Designing a minibinder against the FAD-binding domain of an N-demethylase

The target is the FR-type FAD-binding domain of the heme-dependent oxidative N-demethylase beta subunit from Ectopseudomonas mendocina.

Target sequence: STLLDVRVAAIRELTPVIREYSFEALASTLPGFSAGSHVQLHLPNGRRNAYSLLSDPADTRQYRIAVRQQDASRGGSRYLHQHLKVGDRLRLSPPANLFPLH

Starting binder: METPLNIYKDYGATLIIHKGRAWLDLLDPNDPDGQYHVYIVSKEDFEELSRLSSIREIRRIIRRLARRYIRRLR

Modelled complex:
Amino acid sequence: STLLDVRVAAIRELTPVIREYSFEALASTLPGFSAGSHVQLHLPNGRRNAYSLLSDPADTRQYRIAVRQQDASRGGSRYLHQHLKVGDRLRLSPPANLFPLH
Amino acid sequence: METPLNIYKDYGATLIIHKGRAWLDLLDPNDPDGQYHVYIVSKEDFEELSRLSSIREIRRIIRRLARRYIRRLR
Repeated sequence: STLLDVRVAAIRELTPVIREYSFEALASTLPGFSAGSHVQLHLPNGRRNAYSLLSDPADTRQYRIAVRQQDASRGGSRYLHQHLKVGDRLRLSPPANLFPLH
Repeated sequence: METPLNIYKDYGATLIIHKGRAWLDLLDPNDPDGQYHVYIVSKEDFEELSRLSSIREIRRIIRRLARRYIRRLR
């Protein structure tokens, strides 16, 4: 499966402990998805973390995720909060849905 | 003036309430290293939560929401 090349388009503080990250495609539109899907972020530090998609499933221009800052030693969420900035590039696995919503 | 941040936990689910909105953070017990599932709680569900004052009732709603948003939540 082909990885998606994206750029961080926006970062928004939803609460003091939750950030929303918006990703846009670098070269093409993004695949649609079903509600409850997640994507796997391939982070520059080599870690791969999955996050649920919060954007409109029909929106082919951007994906949005929300990431809670946790005290647990999971490097992906920590990396996002400490290092990922608007304009940064990364790769995503295409959407997958292991837990569909009804 | 600082707006309250209310956090309620029940097992692998964390409900976060801030500025009249709510989010549900669900940990997938089958993949504790790789999945973070934050969902926006609907207006209807938040209105139900906002009428409750009992921790027991709030935690029961958290479990119901978790099942609705992820079928195999623990």

All structures and binding outcomes here are computer predictions, not measurements.

1. Under R72A, predicted binding to the target is essentially unaffected. Arg72, in the binder's second helix, only grazes target Phe99, while alanine rests against target Leu98. Binder Ile40 and Leu73 gain contacts with target Leu54 and Leu98, but binder His37 loses its hydrogen bond to target Ser52. These shifts may cancel out, and the starting sequence remains the working design.

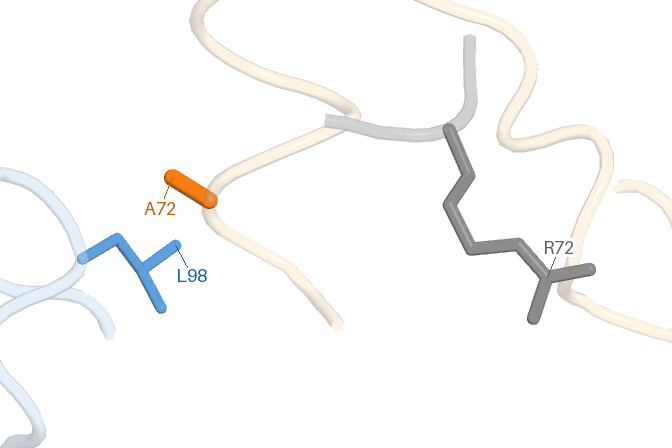
R72A beside target Leu98, with the old binder overlaid on the new pose, the old side chain in gray, the new one in orange and the target's residues in blue. Only one of the repeated predictions is pictured each time, with dashes for its possible hydrogen bonds; the text follows the consensus of the predictions, so the two can differ.

2. Grafting W23F and Y36E onto the working design leaves its modelled grip about the same. On the binder's third strand, phenylalanine covers target Leu14, Thr15 and Ile18 as tryptophan does, so a smaller ring seems sufficient. On the fourth strand, Glu36 gives up tyrosine's packing against target Tyr51 and Arg74 but hydrogen-bonds to target Gln70 and Ser77. Neither edit is kept.

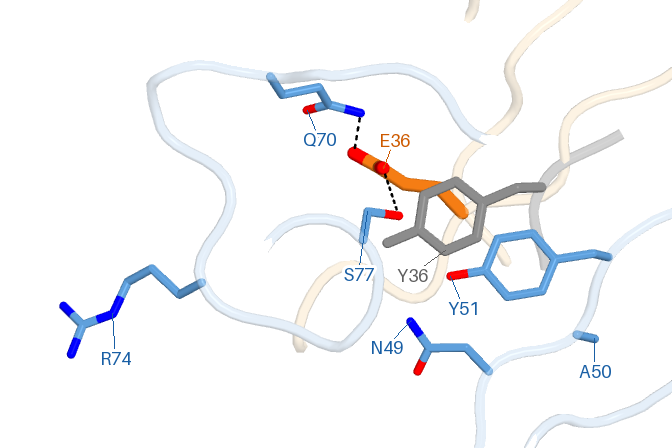
Y36E among target Tyr51, Gln70, Arg74 and Ser77.

3. Note that V38I with Y69V is expected to leave the complex about as stable as before. Ile38, on the binder's fourth strand, meets target Ala66 just as valine does, suggesting room for one more carbon. In the second helix, binder position 69 loses only a faint touch on target Leu101. The working design stays as it is.

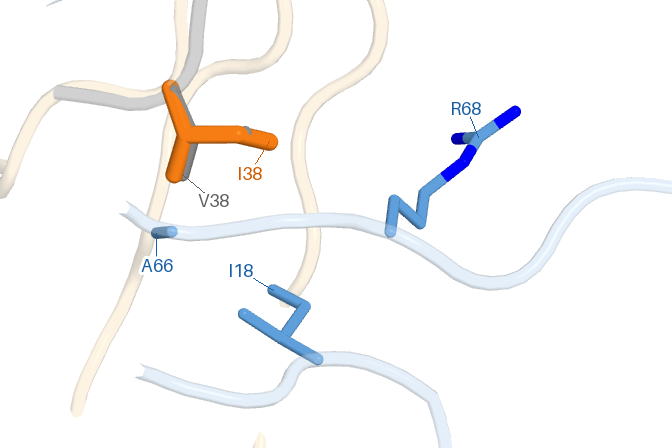
V38I near target Ile18, Ala66 and Arg68.

4. In terms of predicted binding, D28R with Q35I is neither a gain nor a loss. Both edits sit in binder loops. Position 28 loses a marginal contact with target Phe99, while Ile35 keeps glutamine's contact with target Ala50 and adds target His38. The extra contact brings no evident benefit, and neither edit carries forward.

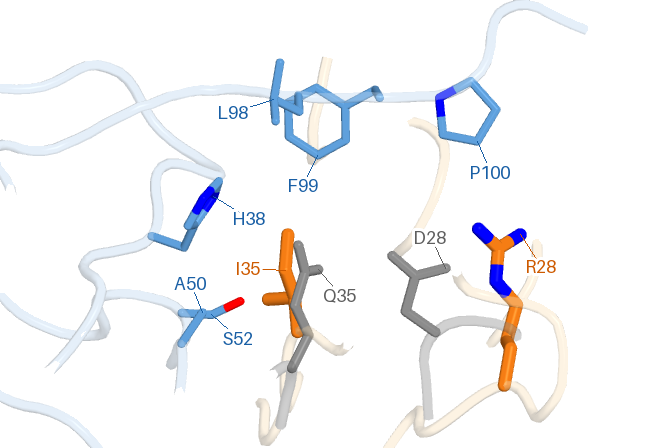
Q35I and D28R, with target His38, Ala50 and Phe99.

5. For H18F, the model predicts improved binding. On the binder's second strand, histidine and phenylalanine both lie against target Thr15 and Pro16, so no new partner explains the gain. A nonpolar ring plausibly suits the proline ring and threonine methyl better, and is easier to take out of water. This candidate becomes the working design.

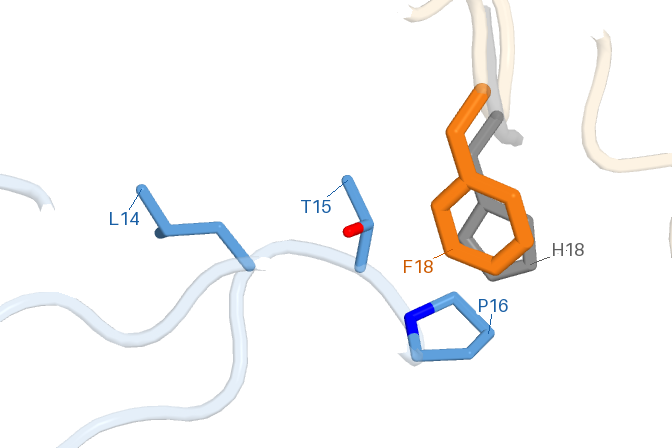
H18F beside target Leu14, Thr15 and Pro16.

6. In silico, the affinity of the candidate with D25E and N30V declines relative to the working design. Asp25, on the binder's third strand, forms a salt bridge with target Arg68, whereas binder loop residue Asn30 has no lasting contact. The candidate cannot be placed reliably on the target, so a disturbed salt bridge is only a suspicion. Both edits are dropped.

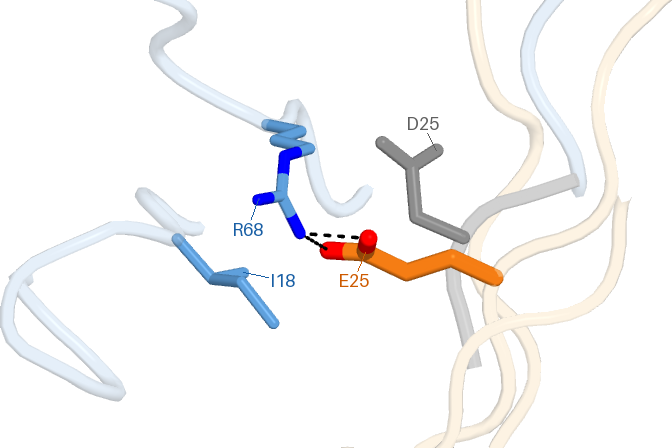
D25E with target Ile18 and Arg68.

7. Under F18P and R74P, predicted binding is far worse. In the working design, Phe18 covers target Thr15 and Pro16, and the binder's terminal Arg74 makes a backbone hydrogen bond with target Phe99. Proline has neither an aromatic face nor a backbone NH, so it could upset either site. The model finds no dependable arrangement to inspect, and we keep neither edit.

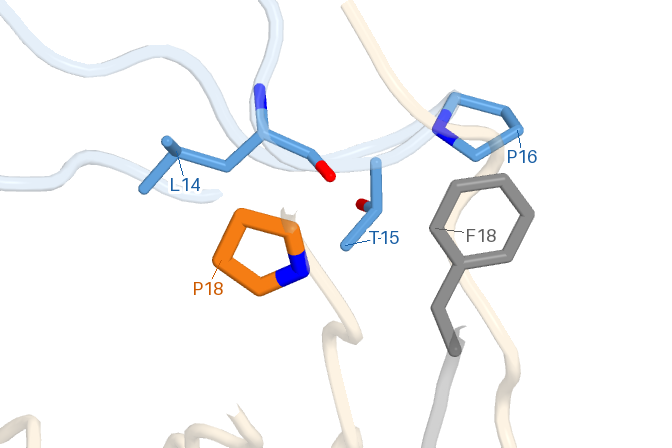
F18P overlaid on the earlier design's pose, by target Leu14, Thr15 and Pro16.

8. Grafting I16R onto the working design greatly loosens its predicted grip. Ile16, on the binder's second strand, nestles against target Ile18 and Arg68. The candidate's placement is uncertain, but arginine probably spoils that hydrophobic fit while bringing one positive charge close to another. Ile16 stays.

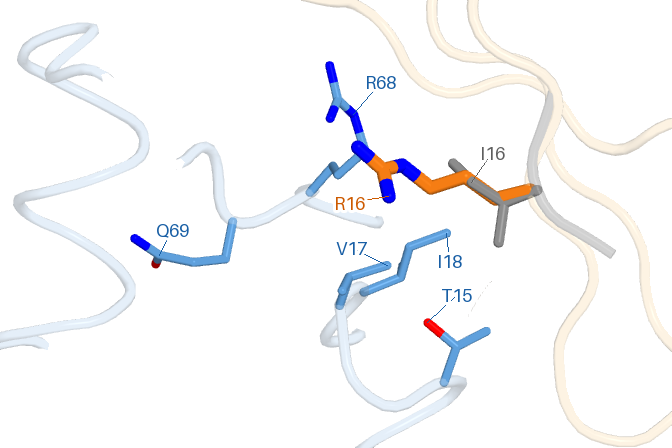
I16R superimposed on the earlier pose, near target Val17, Ile18 and Arg68.

9. F18M is expected to weaken the complex severely. Phenylalanine's contact with target Thr15 and Pro16 gives way to no well-defined binding mode. Methionine is hydrophobic too, so greasiness alone seems insufficient. Since histidine also holds this spot, we can infer that a flat, rigid ring matters. The binder keeps Phe18.

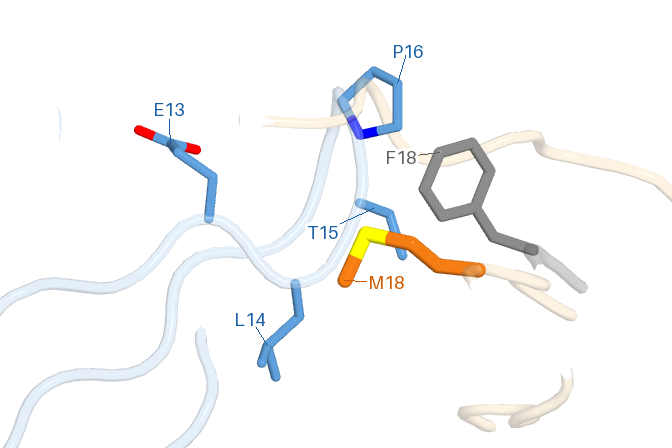
F18M laid over the earlier pose, alongside target Leu14, Thr15 and Pro16.

10. In terms of computed binding, H37N with V38P is a step backward. Binder Asn37 still hydrogen-bonds to target Ser52 and adds a bond to its backbone, but loses histidine's packing against target His38 and Ala50. Binder Pro38 keeps valine's partners, target Ala66 and Val67, and adds target Ile18 and Arg68. The lost ring or a proline distorting the fourth strand may outweigh these additions. Both edits are set aside.

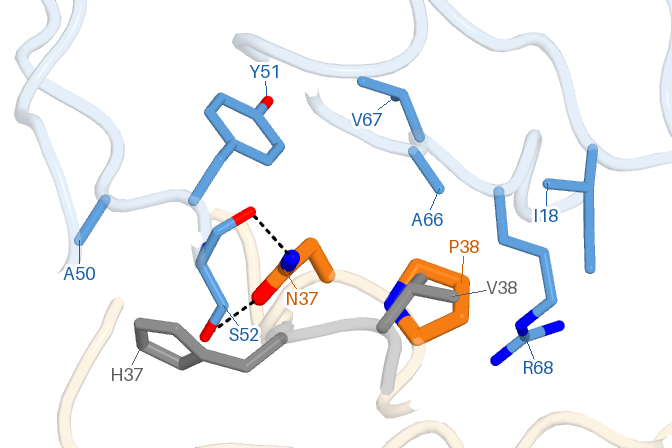
H37N and V38P, with target Ala50, Tyr51, Ser52, Ala66 and Val67.

11. In silico, the I16V candidate's affinity is on par with the working design. The shorter valine still reaches target Ile18, though no longer target Arg68. This suggests that the hydrophobic contact with Ile18 is the more important job of binder position 16. The edit is not adopted.

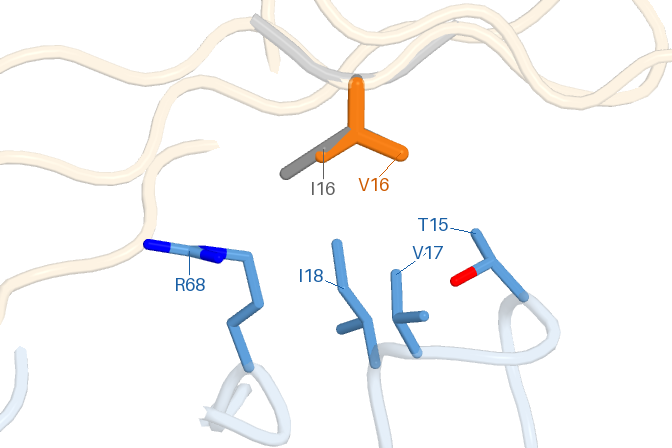
I16V near target Thr15, Val17, Ile18 and Arg68.

12. Under D25E alone, modelled binding is worse. Binder Asp25 pairs with target Arg68, while the glutamate version again has no reliable placement, so this edit is enough to do harm without N30V. The charge is the same and the side chain just one carbon longer, which suggests that the salt bridge depends on precise reach. Asp25 stays.

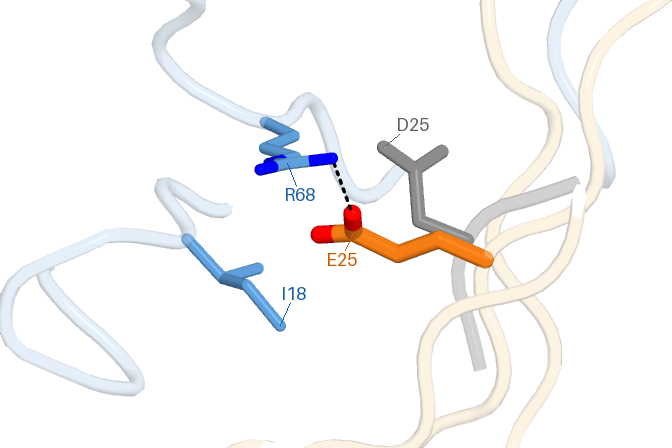
D25E beside target Ile18 and Arg68.

13. Adding D33Y to the working design leaves its predicted grip roughly unchanged. Binder loop residue Asp33 forms a salt bridge with target Arg47, whereas tyrosine merely brushes target Gln40 and Arg48. Binder His37 also loses contact with target Ala50, and binder Tyr39 its hydrogen bond to target Ser52. The contacts do not explain why this costs so little, though exposed salt bridges are often weak. We keep Asp33.

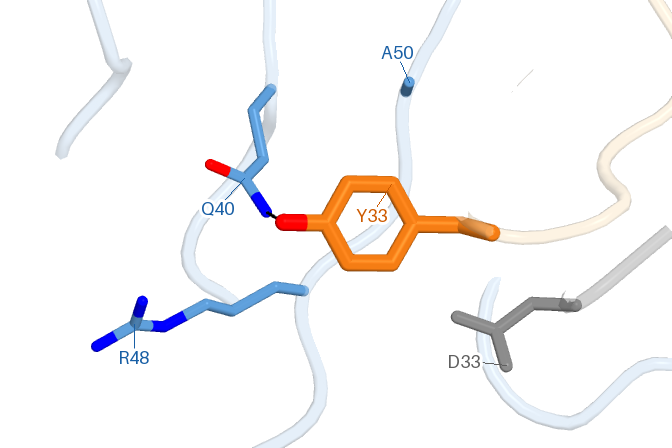
D33Y with target Gln40, Arg48 and Ala50, the old binder overlaid on the new pose.

14. Together, L5T and V38Y are expected to weaken the complex sharply. Leu5, in a binder loop, lies against target Pro16 and Val17, and binder Val38 against target Ala66 and Val67. Threonine offers less hydrophobic surface, and tyrosine may be too bulky where isoleucine fits. With two edits and no trustworthy structure, we cannot assign the blame, and neither is kept.

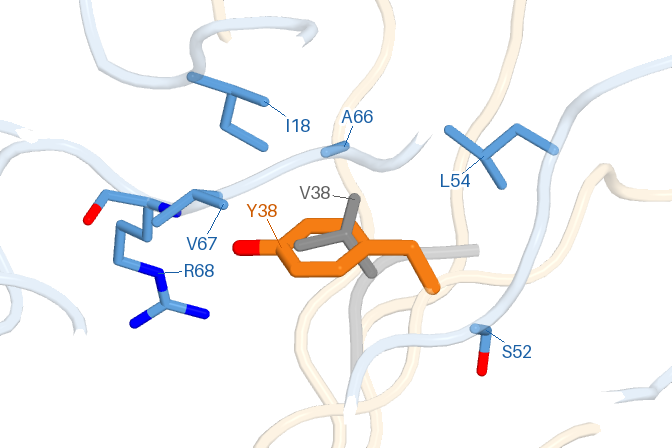
V38Y among target Ile18, Ser52, Leu54, Ala66 and Val67.

15. For F18T with G34E, the model predicts greatly impaired binding. Threonine removes the ring that covers target Thr15 and Pro16, and no clear binding mode remains. That agrees with the methionine result, but binder Gly34, which skims target Arg74, may also allow a loop shape that glutamate resists. The working design is unchanged.

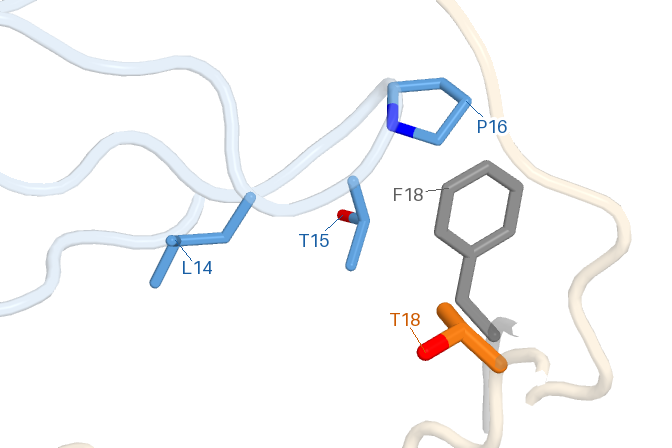
F18T overlaid on the earlier pose, next to target Leu14, Thr15 and Pro16.

16. In silico, the affinity of the candidate with Q35N and R72Y improves greatly over the working design. In the binder's loop, Gln35 hydrogen-bonds to target Asn49; the shorter Asn35 instead bonds to the backbone of target Ala50 and lies against target Asn49 and Tyr51. In the second helix, Tyr72 replaces arginine's scattered, glancing contacts by settling on target Ala35 and Gly36, small residues that plausibly let a ring come close. Either edit or both may be responsible, and both enter the working design.

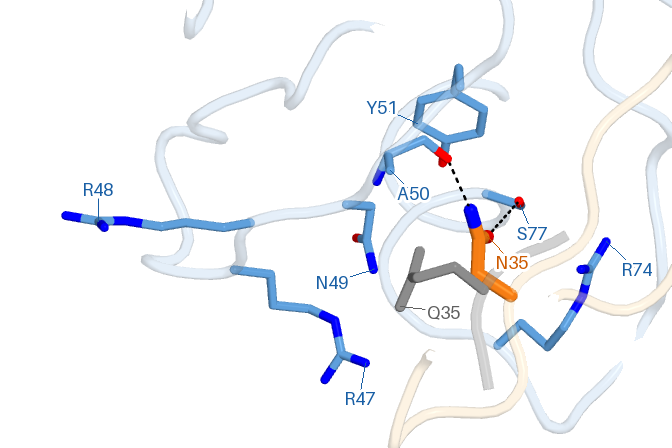
Q35N with target Asn49, Ala50 and Tyr51.

17. Under F18Y and R71P, predicted binding is much worse. Binder Tyr18 still covers target Thr15 and Pro16, and Pro71 touches target Phe99 where arginine has no stable partner. However, binder Tyr72 leaves target Ala35 and Gly36, and binder His37 loses its bond to the backbone of target Ser52. Proline may distort the second helix, or the added hydroxyl may be poorly accommodated. Neither edit is kept.

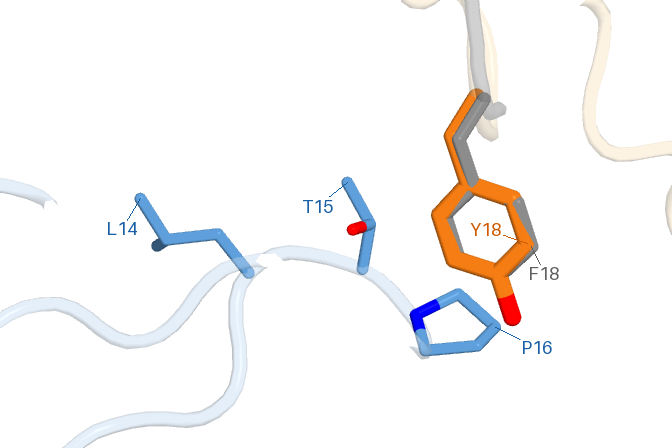
F18Y beside target Leu14, Thr15 and Pro16.

The best design carries H18F, Q35N and R72Y. It is predicted to bind far better than the start, with a confidently modelled interface.

Final sequence: METPLNIYKDYGATLIIFKGRAWLDLLDPNDPDGNYHVYIVSKEDFEELSRLSSIREIRRIIRRLARRYIRYLR

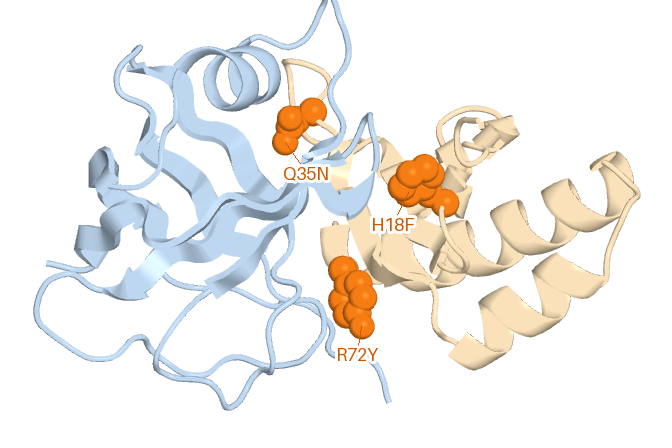
The final complex, with the target in pale blue, the binder in pale orange and the side chains from H18F, Q35N and R72Y as orange spheres.

So what does this target want? Around target Leu14 to Ile18, the predictions favor a nonpolar binder surface: phenylalanine at 18, isoleucine or valine at 16, an aromatic ring at 23, and probably leucine at 5. Beside it, they favor aspartate at binder position 25 to pair with target Arg68.

Along the binder's fourth strand, the favored design has His37 bonded to target Ser52 and a compact, branched side chain at 38 against target Ala66. The predictions also favor, as a pair, Asn35 reaching the backbone of target Ala50 and Tyr72 covering target Ala35 and Gly36. Binder positions 28, 33, 36 and 69 appear more forgiving.

They argue against arginine at 16, methionine at 18 and glutamate at 25. With less certainty, because these edits come in pairs, they also disfavor other replacements for Phe18, a bulky ring at 38, and proline in the interface strands or near the end of the second helix.